Tuning a nanobody against a RelE/ParE family toxin

The starting design is a 113-residue nanobody set against the helices and N-terminal strand of a type II toxin-antitoxin RelE/ParE family toxin from Pseudomonadota. All structures and binding effects here are computed predictions, not experimental measurements.

Target sequence: MTLEPVSGAAKRAFDKLPKDAKEDFAKALQDVMNGRTPSMDFNPLNDLGKGIKGVIELKINGSPAYRTVYVAKFNNKVYLLHAFTKTTNGVDKQAMSVVVKRYKEIPK

Starting nanobody, numbered sequentially along the chain: EVQLVESGGGVVQPGGSLRLSCVASRITDSNFYIAWYRQTPGNQRDWLATISGSGDEYYADSVKGRFTVSRDNAKNTVYLQMNSLRPEDTALYYCRDLLYFYWGQGTLVTVSS

Folding the sequences together gives this model.
């Protein structure tokens, strides 16, 4: 599989992460491109709305904490949907809204 | 800005060897991820191998044992050593920077008698 940002906005979101976080996420995304489970903490996002399935959130915990969100079920690609610094202790509703919007942008 | 230039492609007989190079300009440290892909006409690009900034190596099953990825940080260069080449290895070969999603322009490898 290849790794593709779904849009320029998704690419820019990932580019804003610190280099060390991007390297850690790249390692896990390499596992996903090989058809393997990511080699870091992750969380399936199952409650994003009708017809939205297979979305995974990769997690770097700590202070600060980081997230990268992908889906790997279309076009033999791993689509990067969003990346962000986690500033809340619960569901980041703004980030999840972005994930939903960008999921709908996947070429089909 | 990162620019990637592949080189070392050419024509080789089955069973032969080639070494491809990927030169990354404007990268000022040794911590980058470079992946090798290949593409035949009408098909998606296939992942072959990756080398991490720390030197970890990853291979697709289809090339494991025949291809070796390596890096020379002093030259900002990643290599793909291809041994025991087969006609099905004929393709356009690309390197890619996974951190910045850059692709090189590709280098053609032809394996034929």
């Amino acid at each position: 599989m290849t790794l593709e940002p779904v849009s320029g906005a998704a690419k820019r979101a990932f580019d804003k992460l610190p280099k060390d976080a991007k390297e850690d996420f790249a390692k896990a995304l390499q596992d996903v491109m090989n058809g393997r489970t990511p080699s870091m903490d992750f969380n399936p996002l199952n409650d994003l709305g009708k017809g939205i399935k297979g979305v995974i959130e990769l997690k770097i915990n700590g202070s600060p904490a980081y997230r990268t969100v992908y889906v790997a079920k279309f076009n033999n690609k791993v689509y990067l949907l969003h990346a962000f610094t986690k500033t809340t202790n619960g569901v980041d509703k703004q980030a999840m809204s972005v994930v939903v919007k960008r999921y709908k942008e996947i070429p089909k | 800005e990162v620019q990637l230039v592949e080189s070392g492609g050419g024509v080789v007989q089955p069973g032969g060897s080639l070494r491809l190079s990927c030169v990354a300009s404007r990268i000022t440290d040794s911590n980058f991820y470079i992946a090798w892909y290949r593409q035949t006409p009408g098909n998606q690009r296939d992942w072959l191998a990756t080398i991490s900034g720390s030197g970890d190596e990853y291979y697709a099953d289809s090339v494991k044992g025949r291809f070796t990825v390596s890096r020379d940080n002093a030259k900002n260069t990643v290599y793909l050593q291809m041994n025991s080449l087969r006609p099905e290895d004929t393709a356009l070969y690309y390197c890619r920077d996974l951190l910045y999603f850059y692709w090189g322009q590709g280098t053609l490898v032809t394996v034929s008698s």

In the binder's CDR3, Phe101 rests on a largely hydrophobic patch formed by target Leu3, Pro5, Lys11, Phe14 and Leu80, while Arg96 bonds to target Glu4 and the Leu3 backbone. CDR1 and CDR2 face the target's helical stretch from Lys19 to Gln30. The framework contributes too, with Trp47 against target Gln30 and Asn34. This design is the first reference, the best so far, from which candidates are made and against which they are judged.

The first candidate changes leucine 99 to methionine and tyrosine 100 to arginine in CDR3. Leu99 lies against target Lys22 and Glu23, while Tyr100 grazes Lys11 and Lys22. The variant is predicted to bind about as tightly as the reference, which stays. Met99 keeps the Lys22 contact and Arg100 remains peripheral, so little seems to change.

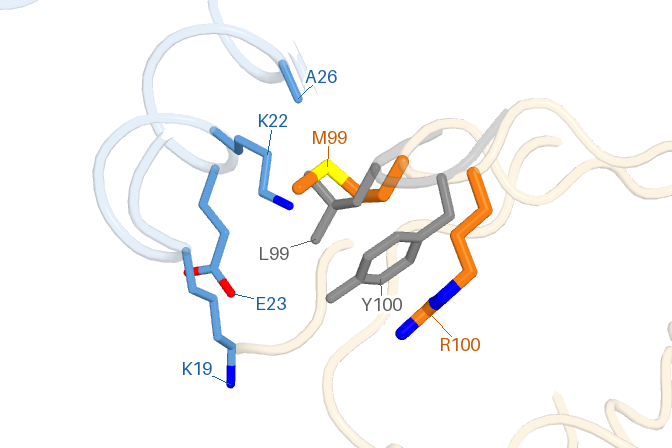
Leucine 99 to methionine and tyrosine 100 to arginine, with old side chains gray, new ones orange, and target Lys19, Lys22, Glu23 and Ala26 blue. Only one of the repeated predictions is pictured each time, with dashes for its possible hydrogen bonds; some don't hold up in repeat predictions, and the text doesn't count them.

The next candidate changes leucine 99 to glutamine and phenylalanine 101, on the hydrophobic patch, to methionine. This form is expected to grip the target far less tightly. No reliable pose emerges, so contacts cannot explain the result.

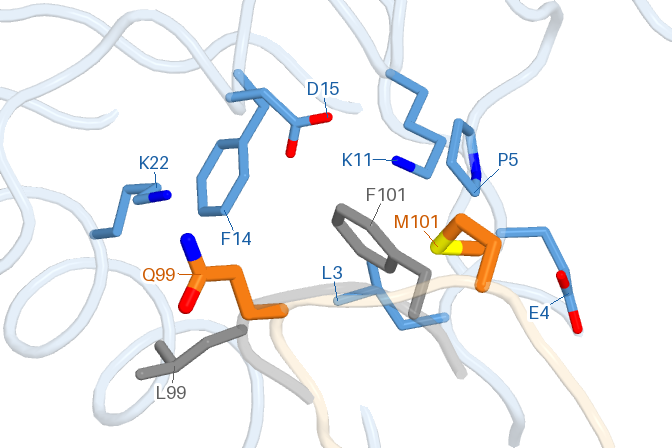
Leucine 99 to glutamine and phenylalanine 101 to methionine, laid onto the earlier pose near target Leu3, Phe14 and Lys22.

Tyrosine 33 to phenylalanine, in CDR1, comes with leucine 98 to methionine, in CDR3. Tyr33 contacts target Ala26 and Lys27, and Leu98 meets target Met33. With these substitutions, the target should be held far more tightly in the model, and the candidate becomes the reference. Phe33 adds target Glu23, Met98 reaches target Leu3, and binder Ser52, Ser54 and Asp56 engage Lys27. Shedding a hydroxyl and gaining a longer, flexible side chain may improve the fit, though neither is tested alone.

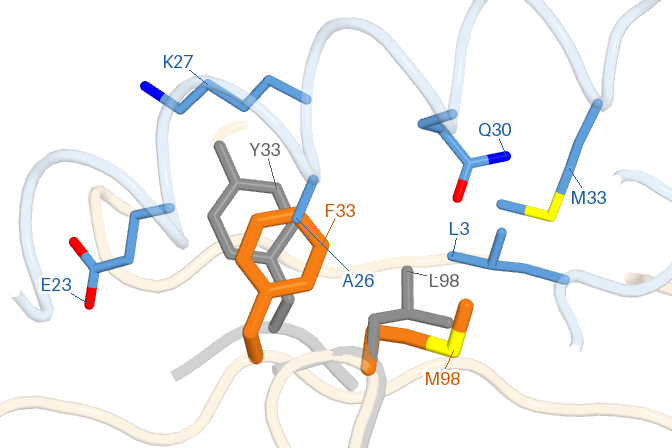
Tyrosine 33 to phenylalanine and leucine 98 to methionine, with target Leu3, Glu23, Lys27 and Met33.

Glycine 53 to tyrosine and serine 54 to arginine, both in CDR2, join leucine 99 to phenylalanine. Gly53 skims target Glu23, and Ser54 hydrogen-bonds to target Lys27. The predicted outcome is a much less stable complex. All three new residues touch Glu23, and Arg54 forms salt bridges with target Asp20 and Asp24. However, binder Asp56 now sits near Glu23, and that repulsion, with lost Lys27 contacts, may outweigh the gains.

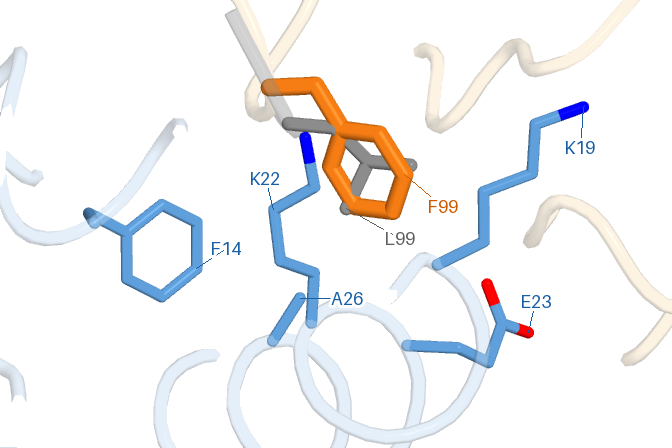
Leucine 99 to phenylalanine, with target Phe14, Lys22 and Glu23.

Another candidate takes only glycine 53 to tyrosine and serine 54 to arginine, beside target Glu23 and Lys27. It is predicted to bind less tightly than the reference. Tyr53 leans on Glu23, but Arg54 finds no steady partner, so the loss of both serines' Lys27 contacts probably goes unrepaid.

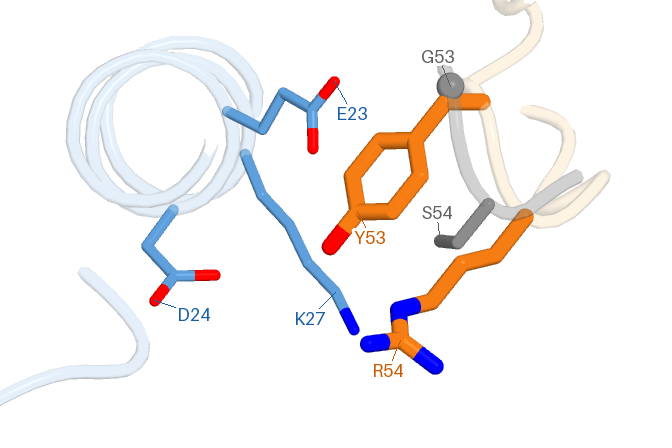
Glycine 53 to tyrosine and serine 54 to arginine, with target Glu23, Asp24 and Lys27.

Next come aspartate 29 to glutamate, phenylalanine 33 to tyrosine and glycine 53 to aspartate. Asp29, in CDR1, brushes target Lys19, and Phe33 spans target Glu23, Ala26 and Lys27. The modelled grip weakens. Glu29 gains a salt bridge to Lys19, but Tyr33 keeps only Ala26, and Asp53 puts a probably unwelcome negative charge beside Glu23.

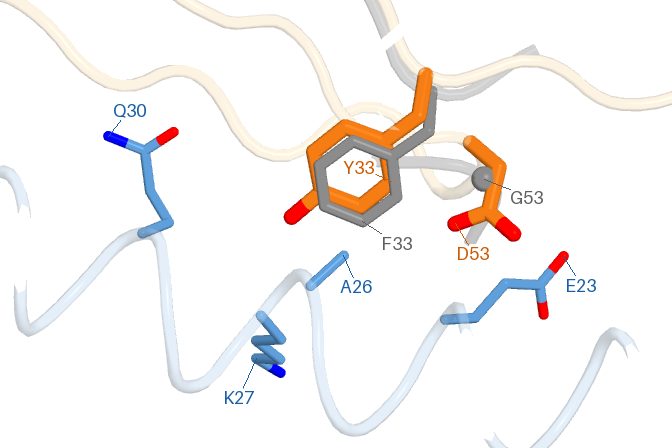
Phenylalanine 33 to tyrosine and glycine 53 to aspartate, with target Glu23, Ala26 and Lys27.

Aspartate 29 to proline accompanies phenylalanine 101 to tyrosine and tyrosine 102 to arginine. Phe101 covers the hydrophobic patch, whereas Tyr102 hardly reaches target Lys11. Should these be adopted, the target is expected to be held more weakly. The pose shifts and none of the new residues makes steady contact, perhaps because the patch accommodates a hydroxyl poorly.

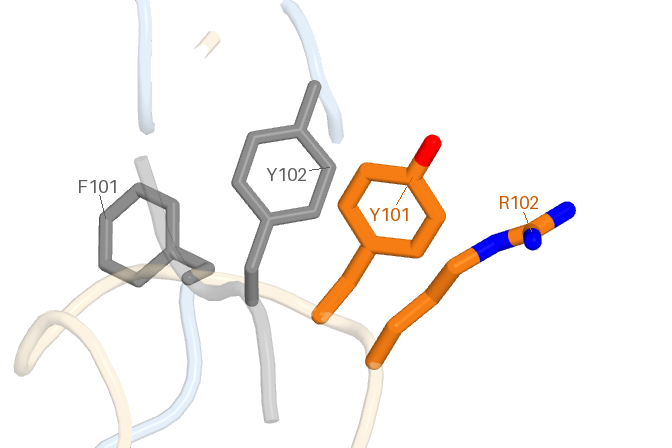
Phenylalanine 101 to tyrosine and tyrosine 102 to arginine, with the old binder laid onto the new pose.

Serine 54 to arginine and leucine 99 to phenylalanine replace residues touching target Lys27, Lys22 and Glu23. The pair is computed to destabilize the complex. Arg54 bridges to target Asp20 and Asp24, while Phe99 lies on Lys19, Lys22 and Glu23. That charged surface may offer the ring little, and contacts with Lys27 are again lost.

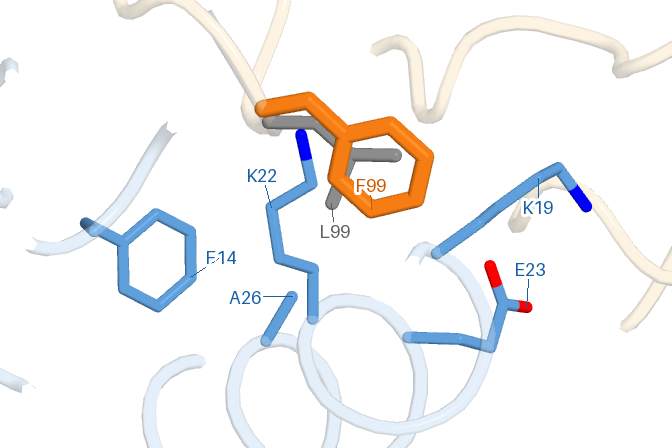
Leucine 99 to phenylalanine, with target Lys19, Lys22 and Glu23.

Glycine 53 to tyrosine is now paired with leucine 99 to phenylalanine, both bordering target Glu23. Predicted binding is far weaker than for the reference. In a shifted pose, Phe99 reaches target Leu3, Phe14, Ala26 and Leu29, while binder Phe101 loses Leu3. The two rings may be competing for one patch.

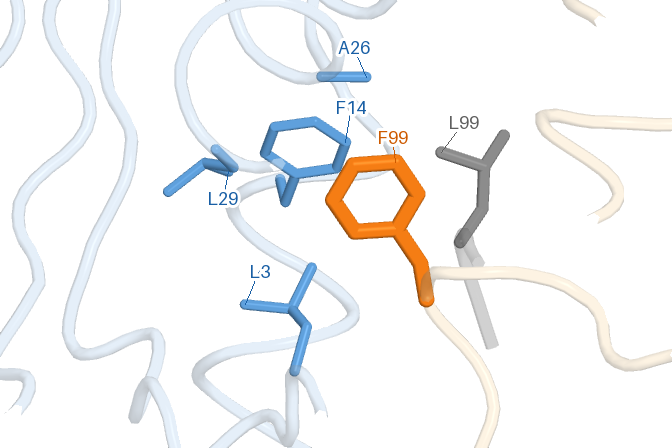
Leucine 99 to phenylalanine near target Leu3, Phe14, Ala26 and Leu29, with the old binder laid onto the new pose.

Leucine 99 to serine and phenylalanine 101 to methionine alter the residues on the target's helix and hydrophobic patch, respectively. This form is expected to grip much less tightly. It has no dependable pose to interpret, although, like the earlier Met101 candidate, it lacks a ring at either position.

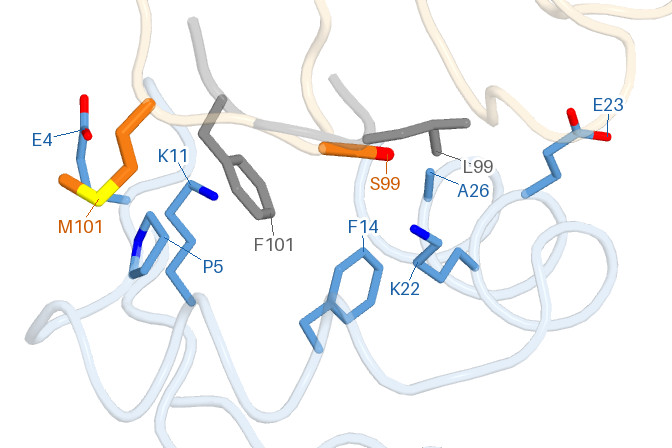
Leucine 99 to serine and phenylalanine 101 to methionine, laid onto the earlier pose near target Pro5, Phe14 and Lys22.

Serine 54 to arginine comes next with tyrosine 100 to serine. Ser54 bonds to target Lys27, and Tyr100 only skirts target Lys11, Asp15 and Lys22. The target is predicted to be held about equally tightly, and the reference stays. Arg54 pairs with target Asp24, plausibly an even trade for the Lys27 contacts, and Ser100 remains marginal.

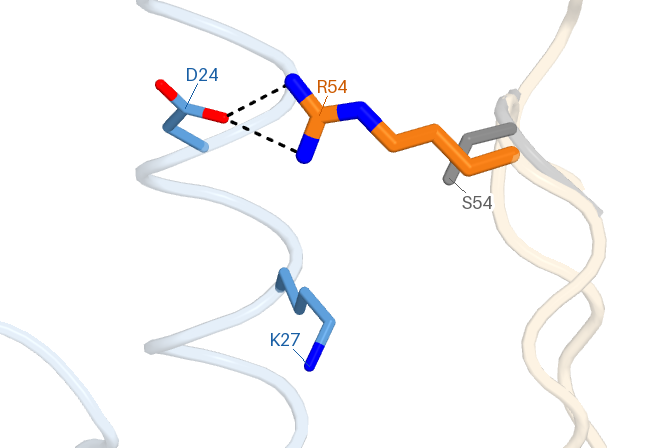
Serine 54 to arginine, with target Asp24 and Lys27.

Another candidate combines aspartate 56 to asparagine, leucine 99 to phenylalanine and phenylalanine 101 to valine. Asp56 forms a salt bridge with target Lys27, Leu99 lies on the helix, and Phe101 occupies the patch. The computed outcome is a more stable complex, and this becomes the reference. The pose shifts, with Phe99 settling among target Leu3, Phe14, Ala26, Leu29 and Leu80, and Val101 against target Glu4. The smaller valine probably makes room for the new ring, while neutral Asn56 can hydrogen-bond to target Glu23 without charge repulsion. Their separate shares are unknown.

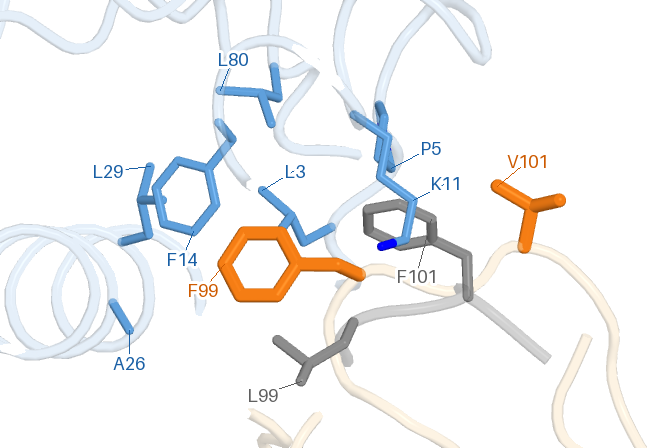
Leucine 99 to phenylalanine and phenylalanine 101 to valine near target Leu3, Phe14 and Leu80, with the old binder laid onto the new pose.

Serine 54 to arginine and tyrosine 100 to serine return on this reference, where Ser54 just brushes target Lys19 and Glu23, and Tyr100 grazes target Leu3. The variant is predicted to bind more tightly and becomes the reference. Arg54 forms a salt bridge with target Asp20, while Ser100 stays peripheral. The same pair made little difference before, so the gain may arise because arginine no longer displaces a hydrogen bond.

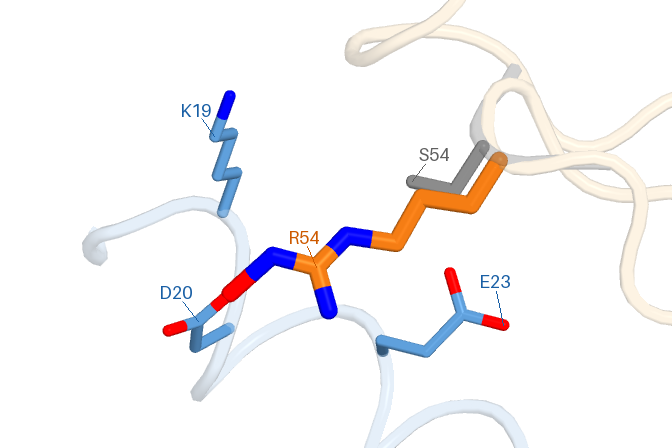
Serine 54 to arginine, with target Lys19, Asp20 and Glu23.

Asparagine 31 to lysine, in CDR1, joins asparagine 56 to isoleucine and tyrosine 58 to valine, in CDR2. Asn31 scarcely meets target Lys22. Asn56 and Tyr58 both hydrogen-bond to target Glu23, and Tyr58 also covers target Lys27 and Gln30. This form has a weaker predicted grip. Lys31 finds no steady partner, Ile56 only grazes Glu23, and Val58 retains just Gln30. Nonpolar side chains cannot replace the two hydrogen bonds, a likely cost.

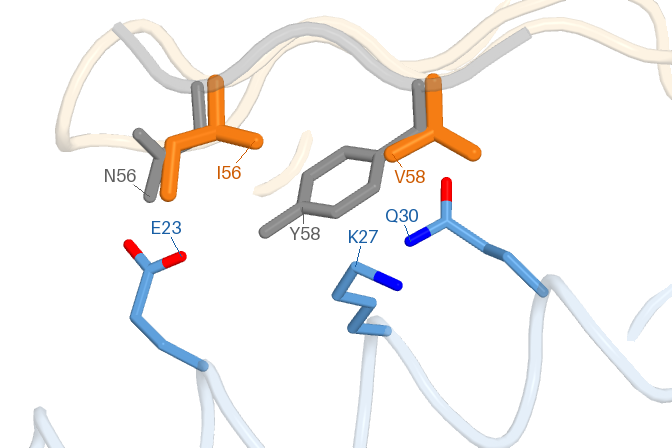
Asparagine 56 to isoleucine and tyrosine 58 to valine, with target Glu23, Lys27 and Gln30.

Asparagine 56 to leucine and phenylalanine 99 to alanine change a partner of target Glu23 and the ring on the patch. With them, the target is expected to be held far more weakly. Leu56 loses the hydrogen bond, and Ala99 merely skims target Pro5 and Lys11, presumably leaving the patch unfilled.

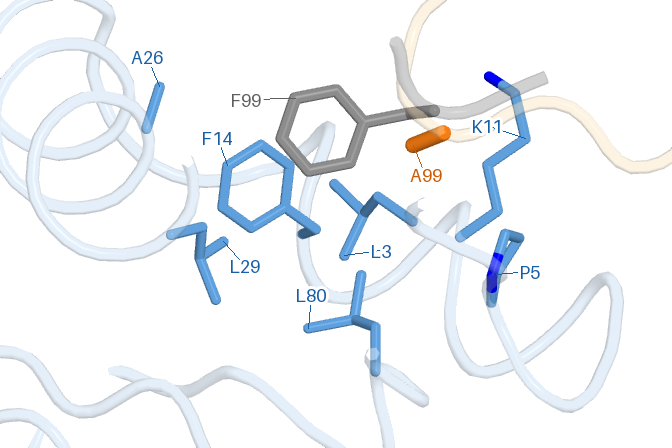
Phenylalanine 99 to alanine, with target Leu3, Phe14, Leu29 and Leu80.

Tyrosine 58 to methionine and phenylalanine 99 to tyrosine alter another partner of target Glu23 and the same ring. They are predicted to destabilize the complex greatly. Met58 keeps only target Gln30, and Tyr99 loses target Ala26 and Leu29. Both the missing hydrogen bond and a hydroxyl in nonpolar surroundings could contribute.

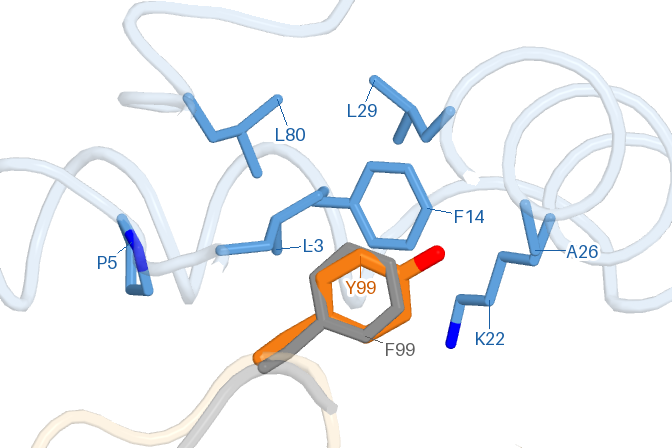
Phenylalanine 99 to tyrosine, with target Leu3, Phe14, Ala26, Leu29 and Leu80.

Phenylalanine 33 to serine comes with phenylalanine 99 to tyrosine and valine 101 to isoleucine. Phe33 rests on target Lys22, Glu23 and Ala26, Phe99 on the patch, and Val101 on target Glu4. The variant is computed to bind far less tightly than the reference. Without a trustworthy pose, the cause remains open.

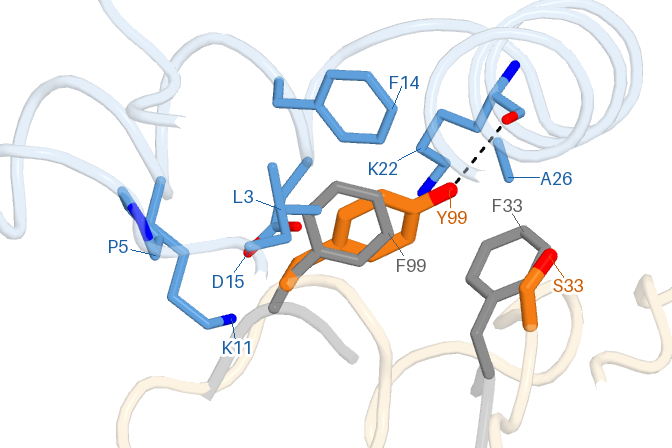
Phenylalanine 33 to serine and phenylalanine 99 to tyrosine, with target Leu3, Phe14, Lys22 and Ala26.

The best design overall carries Phe33, Arg54, Asn56, Met98, Phe99, Ser100 and Val101. Its interface is modelled with confidence, and it is predicted to bind far more tightly than the start.

Final sequence: EVQLVESGGGVVQPGGSLRLSCVASRITDSNFFIAWYRQTPGNQRDWLATISGRGNEYYADSVKGRFTVSRDNAKNTVYLQMNSLRPEDTALYYCRDMFSVYWGQGTLVTVSS

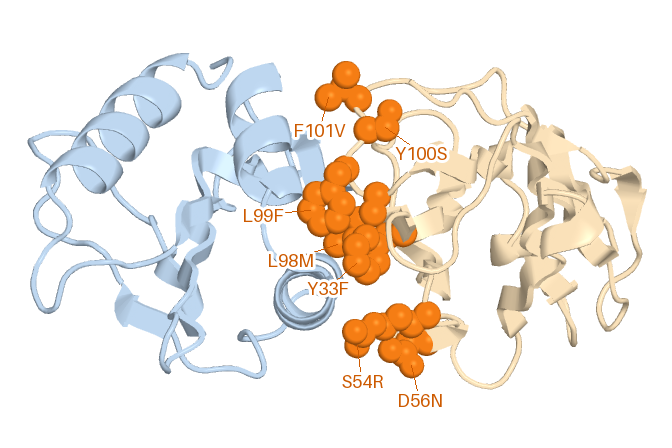
The final complex, with the target pale blue, the binder pale orange and side chains that differ from the start as orange spheres.

For this target, the predictions favor one phenylalanine on the patch around Leu3, Phe14 and Leu80, best supplied from binder position 99 with a smaller valine at 101. They favor hydrophobic Phe33 and Met98 against the target helix, hydrogen-bond donors at binder positions 52, 56 and 58 around target Glu23 and, in this pose, Arg54 opposite target Asp20. Binder Asp46, Trp47 and Arg96 secure the target's N-terminal backbone, while position 100 appears tolerant.

The predictions disfavor phenylalanines at both 99 and 101, or at neither, even with tyrosine as a stand-in. They also disfavor candidates with tyrosine or aspartate at 53, or nonpolar side chains at 56 and 58. Because the substitutions come in groups, these preferences are inferences, and they can change when the pose does.